# Mutations at a nanobody interface with a Pseudomonas CdiI protein

The target is a CdiI immunity protein domain-containing protein from Pseudomonas.

Target sequence: MNLKECNDTLCDLLKRSGYEDEADEIQALVAIVLDPGSSDSQRNEAIKNLTMRCHPKWLGDFFIDGMTYPQWTDLITHFEKLLNRQKRP

Starting nanobody, numbered sequentially along the chain: EVQLLESGGGLVQPGGSLRLSCAASGRLSDFLLVAWFRQAPGKERELVSEIFSSGLIDYADSVKGRFTISRDNSKNTLYLQMNSLKPEDTAVYYCNAEPRDGYDDEDYWGQGTLVTVSS

Predicted complex (target, then binder):
């Protein structure tokens, strides 16, 4: 699952579980990360904001329909690793 | 340090089946995920399927319904059952293990096993 695919999956799960505003925020930030027109500063700031959401006390505290807690946390961990691959020096 | 060794590749006719194996020198359950990738001549390496430590499974659209990923943690072995093989499945297949923690360059890769689907 690449970053776009992982984001689409995360956002769909969040929306179906009643977290539409949170999904929309994540989608907007990932769009900045994936946009070739974004500066390195814009991309790195968006990655920082997304990484803060991957914290166990934020995304990790959500109840997600159709997933066990370990499945949800594995998906978040993978998402965070994909974000780190997008960082620019 | 983990080593991954693929086996089971070979020459098969269209519509045939193969089962790939990946033996690990460490515990597969310690990784975030284990996966199969493939690289056809002149193409970039692509994800075929992955299985997370939690049991969450993902397939590339091109192999859904034809390929099955599985894992035997007692044998530290990852499998790929490939059915209804097509010429476009011809590639070198790689085993991959992604650690829970670490940097992008810390994934473990096998040496690959060649699958050729040809009449």
């Amino acid at each position: 699952m690449n970053l776009k695919e992982c984001n689409d999956t995360l956002c769909d799960l969040l929306k179906r579980s009643g977290y539409e505003d949170e999904a929309d925020e994540i989608q907007a930030l990932v769009a900045i990360v994936l946009d070739p027109g974004s500066s390195d500063s814009q991309r790195n700031e968006a990655i920082k904001n997304l990484t803060m959401r991957c914290h166990p006390k934020w995304l990790g505290d959500f109840f997600i329909d159709g997933m066990t807690y370990p499945q949800w946390t594995d998906l978040i961990t993978h998402f965070e690793k994909l974000l780190n691959r997008q960082k620019r020096p | 340090e983990v080593q991954l060794l693929e086996s089971g590749g070979g020459l098969v006719q269209p519509g045939g089946s193969l089962r790939l194996s990946c033996a690990a020198s460490g515990r597969l359950s310690d990784f975030l995920l284990v996966a199969w990738f493939r690289q056809a001549p002149g193409k970039e390496r692509e994800l075929v399927s992955e299985i997370f430590s939690s049991g969450l499974i993902d397939y590339a659209d091109s192999v859904k319904g034809r390929f099955t990923i599985s894992r035997d943690n007692s044998k530290n072995t990852l499998y790929l059952q490939m059915n209804s093989l097509k010429p476009e499945d011809t590639a070198v297949y790689y085993c991959n293990a992604e650690p829970r923690d670490g940097y992008d360059d810390e994934d473990y890769w096998g040496q690959g096993t060649l699958v050729t689907v040809s009449s």

All structures and binding effects described here, however plausible, come from computation and have not been measured.

## 1. S53V

The CDR2 mutation S53V leaves predicted binding essentially unchanged. The serine hydrogen-bonds to target D74, which valine, lacking a hydroxyl, only grazes. Binder R100 also loses its salt bridge to D74, while binder L56 gains contact with target Q71. These polar links appear dispensable, or else the new packing offsets them. The parent sequence is retained.

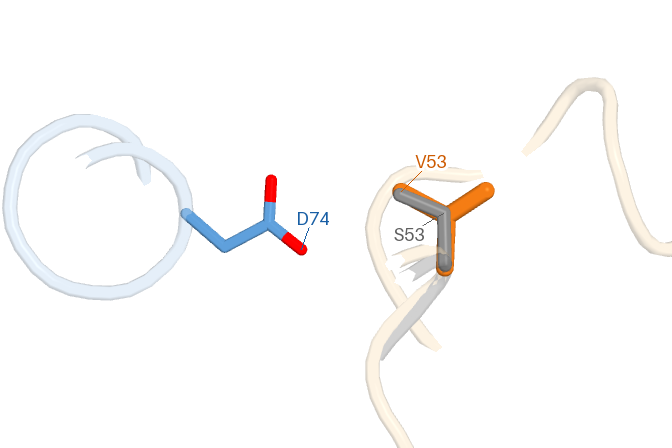
S53V beside target D74, with the old side chain gray, the new one orange and target residues blue. Here and below, any dashes link polar atoms that lie close in one sampled model; a bond that most other predictions lack is treated as absent in the text.

## 2. L32K

In CDR1, L32K causes a large predicted loss. The leucine lies against D74, T77 and H78 on a target helix, whereas the lysine mutant cannot be placed reliably on the target. Although a positive charge might seem suited to D74, the site probably depends on the fit of leucine's nonpolar side chain. L32 stays.

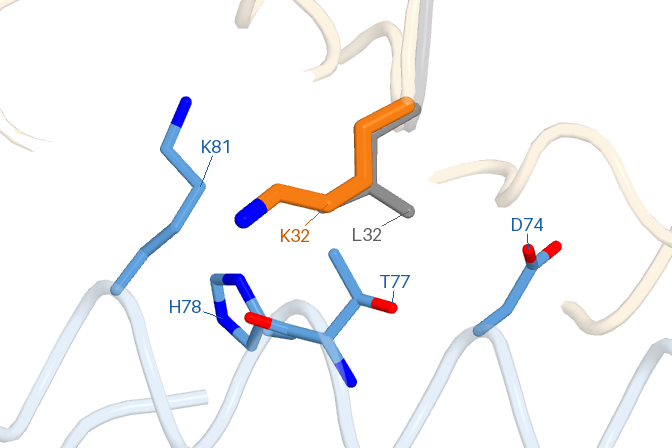
L32K laid onto the earlier design's pose, with target D74, T77, H78 and K81.

## 3. S54L

A large predicted loss follows S54L in CDR2. The serine nestles against target P70, Q71 and D74, hydrogen-bonding to D74 through both backbone and side chain. Leucine removes the hydroxyl and adds bulk, and no dependable model of the complex emerges. Either change could be responsible, and the mutation is discarded.

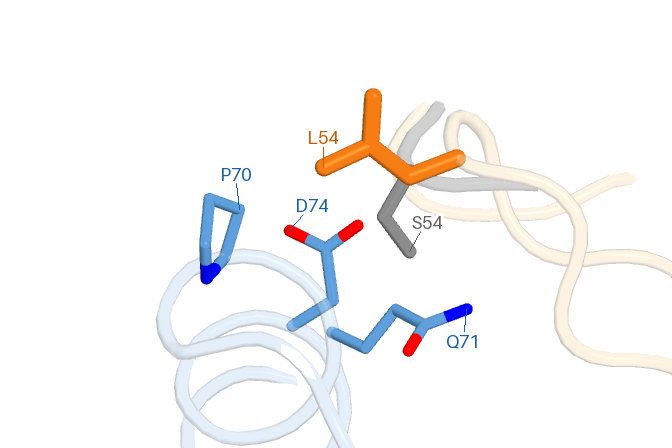
S54L with target P70, Q71 and D74.

## 4. D107T

D107T, in CDR3, gives a predicted gain. The aspartate forms a salt bridge with target R85, while threonine makes no lasting contact with the target. Elsewhere, binder L32 reaches target K81, binder D104 packs and hydrogen-bonds with target N84, and binder E98 loses its hydrogen bond to target H78. Removing a charge from this acidic loop may let it settle more favorably. The mutant becomes the parent sequence.

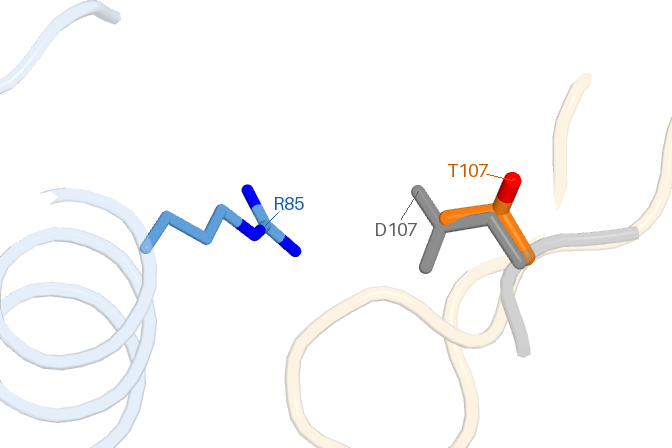
D107T with target R85.

## 5. S54T

The conservative CDR2 mutation S54T produces a large predicted loss. Threonine retains a hydroxyl that could in principle bond to target D74, yet the mutant has no reliable binding pose. Taken with S54L, this suggests that the space beside target P70, Q71 and D74 is too tight even for an added methyl group. Serine is kept.

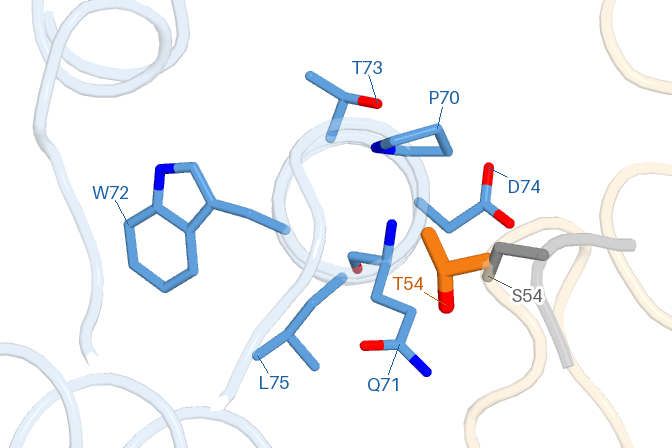
S54T superimposed on the earlier design's pose, with target P70, Q71, W72, T73, D74 and L75.

## 6. E98Y

With E98Y in CDR3, the predicted loss is large. In the parent sequence, the glutamate forms a salt bridge with target R85; with tyrosine, the nanobody's placement becomes uncertain. A bulky, neutral ring is probably a poor substitute for a carboxylate near the basic K81 and R85 of the target. E98 remains.

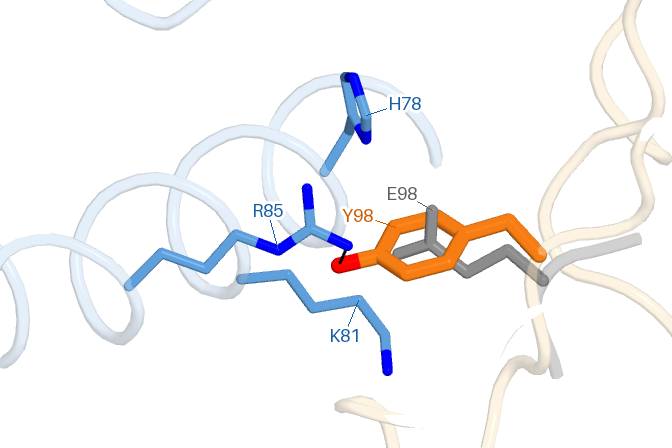
E98Y with target H78, K81 and R85.

## 7. L32I

Exchanging the CDR1 leucine for its isomer, L32I, leads to a large predicted loss. Leucine now rests on target D74, T77, H78 and K81, but isoleucine yields no trustworthy pose. Because the residues match in size and are both nonpolar, shape is the likely cause: isoleucine branches closer to the backbone. The parent sequence is unchanged.

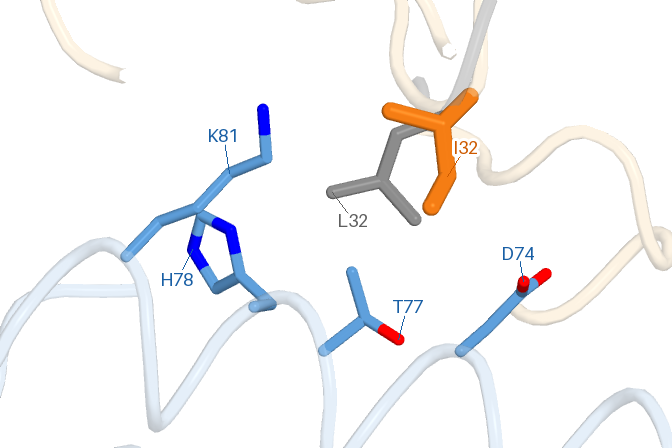
L32I with target D74, T77, H78 and K81.

## 8. E50Y

The CDR2 mutation E50Y results in a predicted loss. The glutamate hydrogen-bonds to the backbone of target M1, at the amino terminus, and the tyrosine mutant has no well-defined pose. An aromatic ring may crowd this site or fail to reproduce the carboxylate's polar contact. The mutation is not kept.

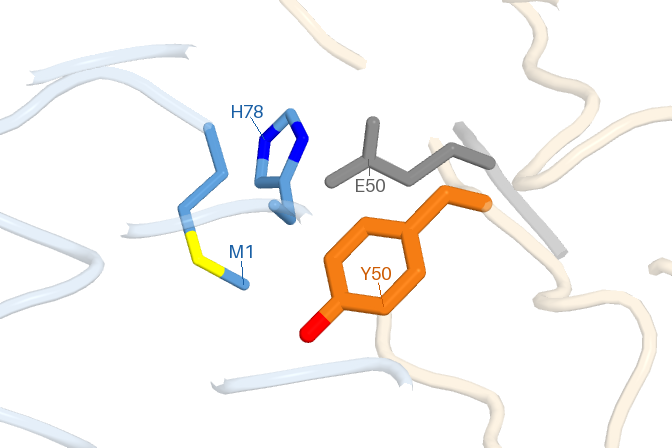
E50Y with target M1 and H78.

## 9. L56K

A predicted loss accompanies L56K in CDR2. Leucine packs against target M67 and Q71, while lysine holds only M67. Binder S54 also stops packing against target D74, and binder D58 against target M1. The flexible, charged side chain seems to seat the loop less well on this partly nonpolar patch, so L56 stays.

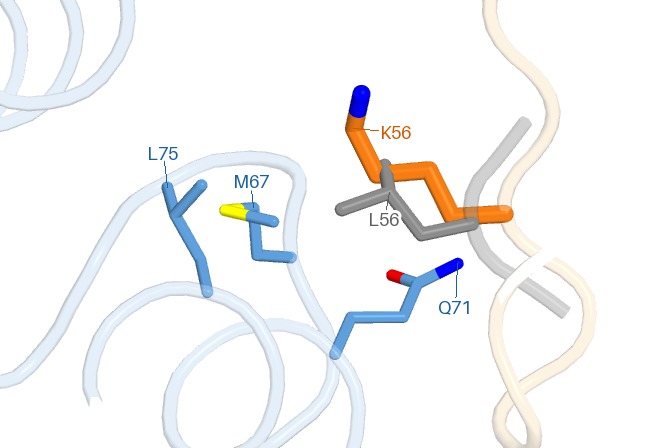
L56K with target M67, Q71 and L75.

## 10. G55D

G55D, also in CDR2, brings a predicted gain. Glycine and aspartate alike only brush target Q71, and the sole change noted elsewhere is that binder D104 loses its hydrogen bond to target N84. The contacts do not explain the result, though an effect on loop conformation is possible. D55 joins T107 in the parent sequence.

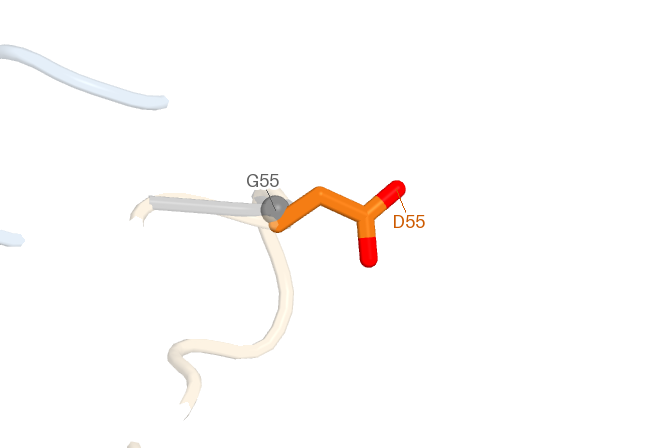
G55D, with no target residue close enough to be drawn.

## 11. F52K

Predicted binding holds steady with the CDR2 mutation F52K. Phenylalanine lies against target M1, D74 and H78. Lysine gives up M1 but still packs against the others, adding a hydrogen bond to H78. Its hydrocarbon stem and amino group together appear to compensate for the ring. The parent sequence keeps F52.

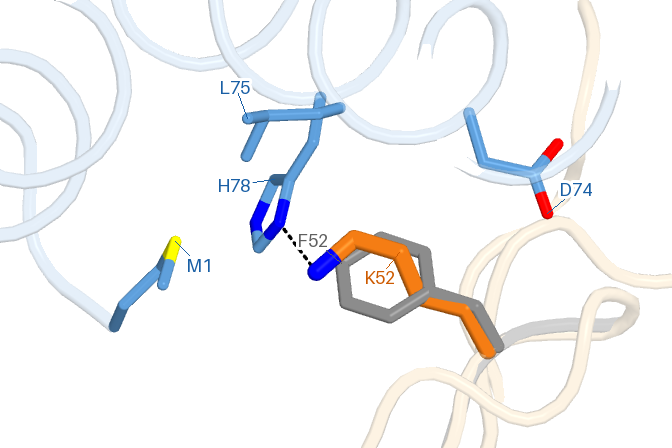
F52K with target M1, D74, L75 and H78.

## 12. L33F

L33F in CDR1 makes no appreciable difference to predicted binding. Both side chains pack against target H78, and the larger ring finds no additional partner. This position apparently has room for either nonpolar shape, and the mutation is not carried forward.

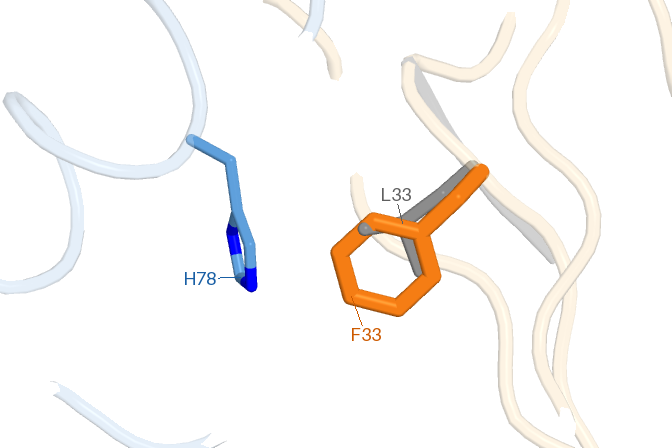
L33F with target H78.

## 13. L32I

Made in the parent sequence that now carries G55D, L32I again incurs a large predicted loss. Leucine's packing against target D74, T77, H78 and K81 once more gives way to an uncertain pose. The repeat supports a requirement for leucine's particular shape, and L32 is retained.

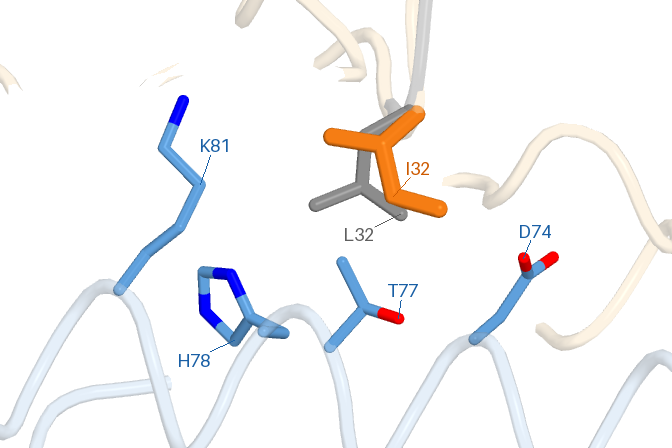
L32I in the design carrying G55D, with target D74, T77, H78 and K81.

## 14. G102V

In CDR3, G102V yields a predicted gain. Glycine scarcely reaches target K81 and N84, whereas valine packs against target E80 and K81 and forms a backbone hydrogen bond to N84. Binder D104 also gains a backbone hydrogen bond to K81. Valine probably covers the hydrocarbon stems of these charged target residues and may stiffen the loop. It enters the parent sequence.

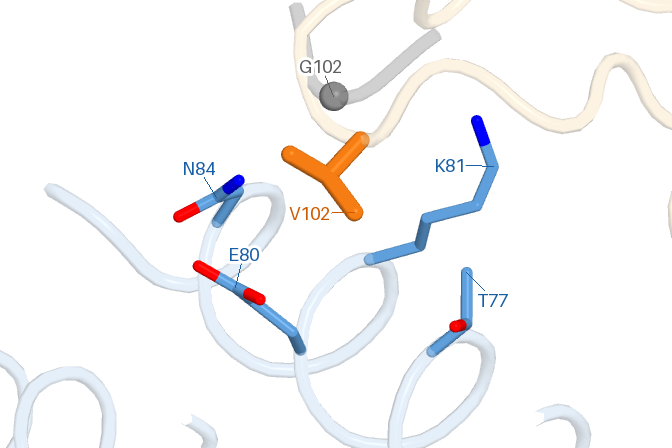
G102V with target T77, E80, K81 and N84.

## 15. E50W

The predicted loss from E50W in CDR2 is large. Tryptophan packs against target M1, but the glutamate's hydrogen bond to the M1 backbone disappears, as does the contact between binder D58 and M1. Together with E50Y, this suggests that aromatic bulk cannot replace the polar link to the target's terminus. E50 stays.

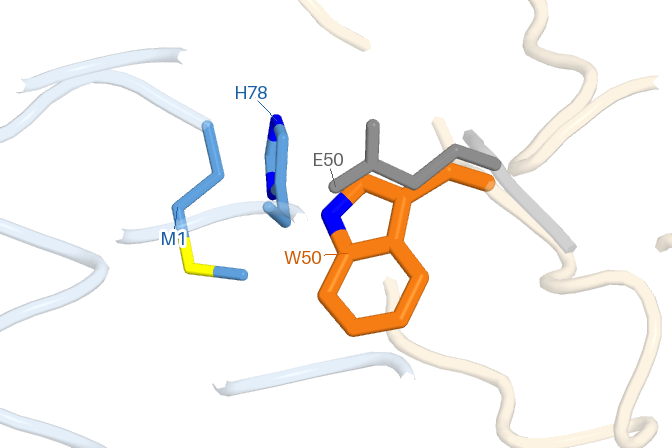
E50W with target M1 and H78.

## 16. D105L

The CDR3 mutation D105L is neutral for predicted binding. Aspartate makes only glancing contact with target R85, while leucine packs against target N84 and forms a backbone hydrogen bond to R85. The added contacts bring no evident benefit, perhaps because they are offset by losing a negative charge near the arginine. The mutation is not adopted.

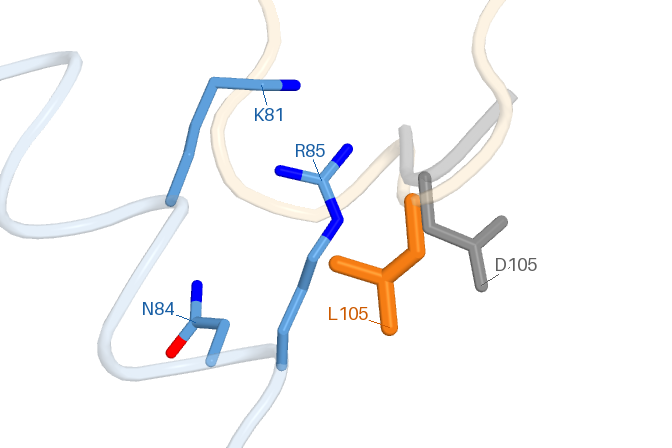
D105L with target K81, N84 and R85.

## 17. D58S

D58S in CDR2 produces neither a predicted gain nor a loss. Aspartate packs against target M1; the shorter serine has no persistent target contact, but binder F52 now touches M1. The aspartate's contact therefore seems minor or replaceable, and the parent sequence stands.

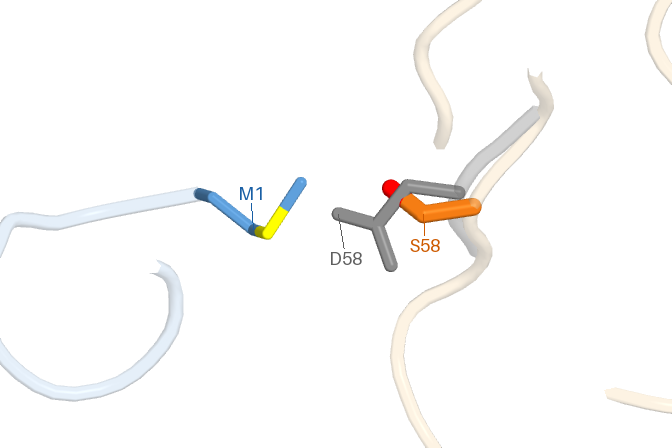
D58S with target M1.

## What the predictions favor

The best design combines G55D, G102V and D107T. It shows a large predicted gain over the starting nanobody, and its interface is modelled with confidence.

Final sequence: EVQLLESGGGLVQPGGSLRLSCAASGRLSDFLLVAWFRQAPGKERELVSEIFSSDLIDYADSVKGRFTISRDNSKNTLYLQMNSLKPEDTAVYYCNAEPRDVYDDETYWGQGTLVTVSS

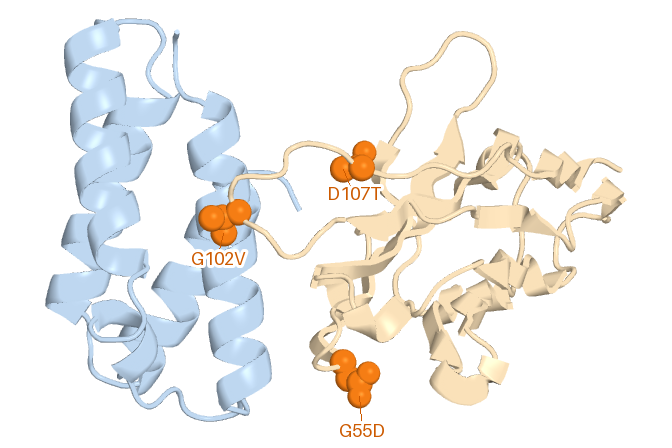
The whole final complex, with the target pale blue, the binder pale orange and side chains that differ from the start as orange spheres.

The predictions favor close shape matching along the helical target surface from P70 to R85. The binder positions that appear to carry the interface are L32, lying across target D74, T77 and H78, and S54, small enough to fit beside P70 and Q71 while hydrogen-bonding to D74. Near the target's loop residues, glutamate is preferred at binder position 50 for the M1 backbone, and leucine at position 56 for M67 and neighboring Q71.

In CDR3, the models favor E98 opposite target K81 and R85, and a compact nonpolar valine at position 102 against E80 and K81. Threonine is preferred at binder position 107 despite the lost salt bridge, and aspartate at position 55 for reasons the contacts leave open. Binder positions 33, 52, 53, 58 and 105 each tolerate the alternative tried.

The changes to avoid, by these predictions, are added bulk at binder position 54, lysine or isoleucine at 32, large aromatic residues at 50, lysine at 56 and tyrosine at 98.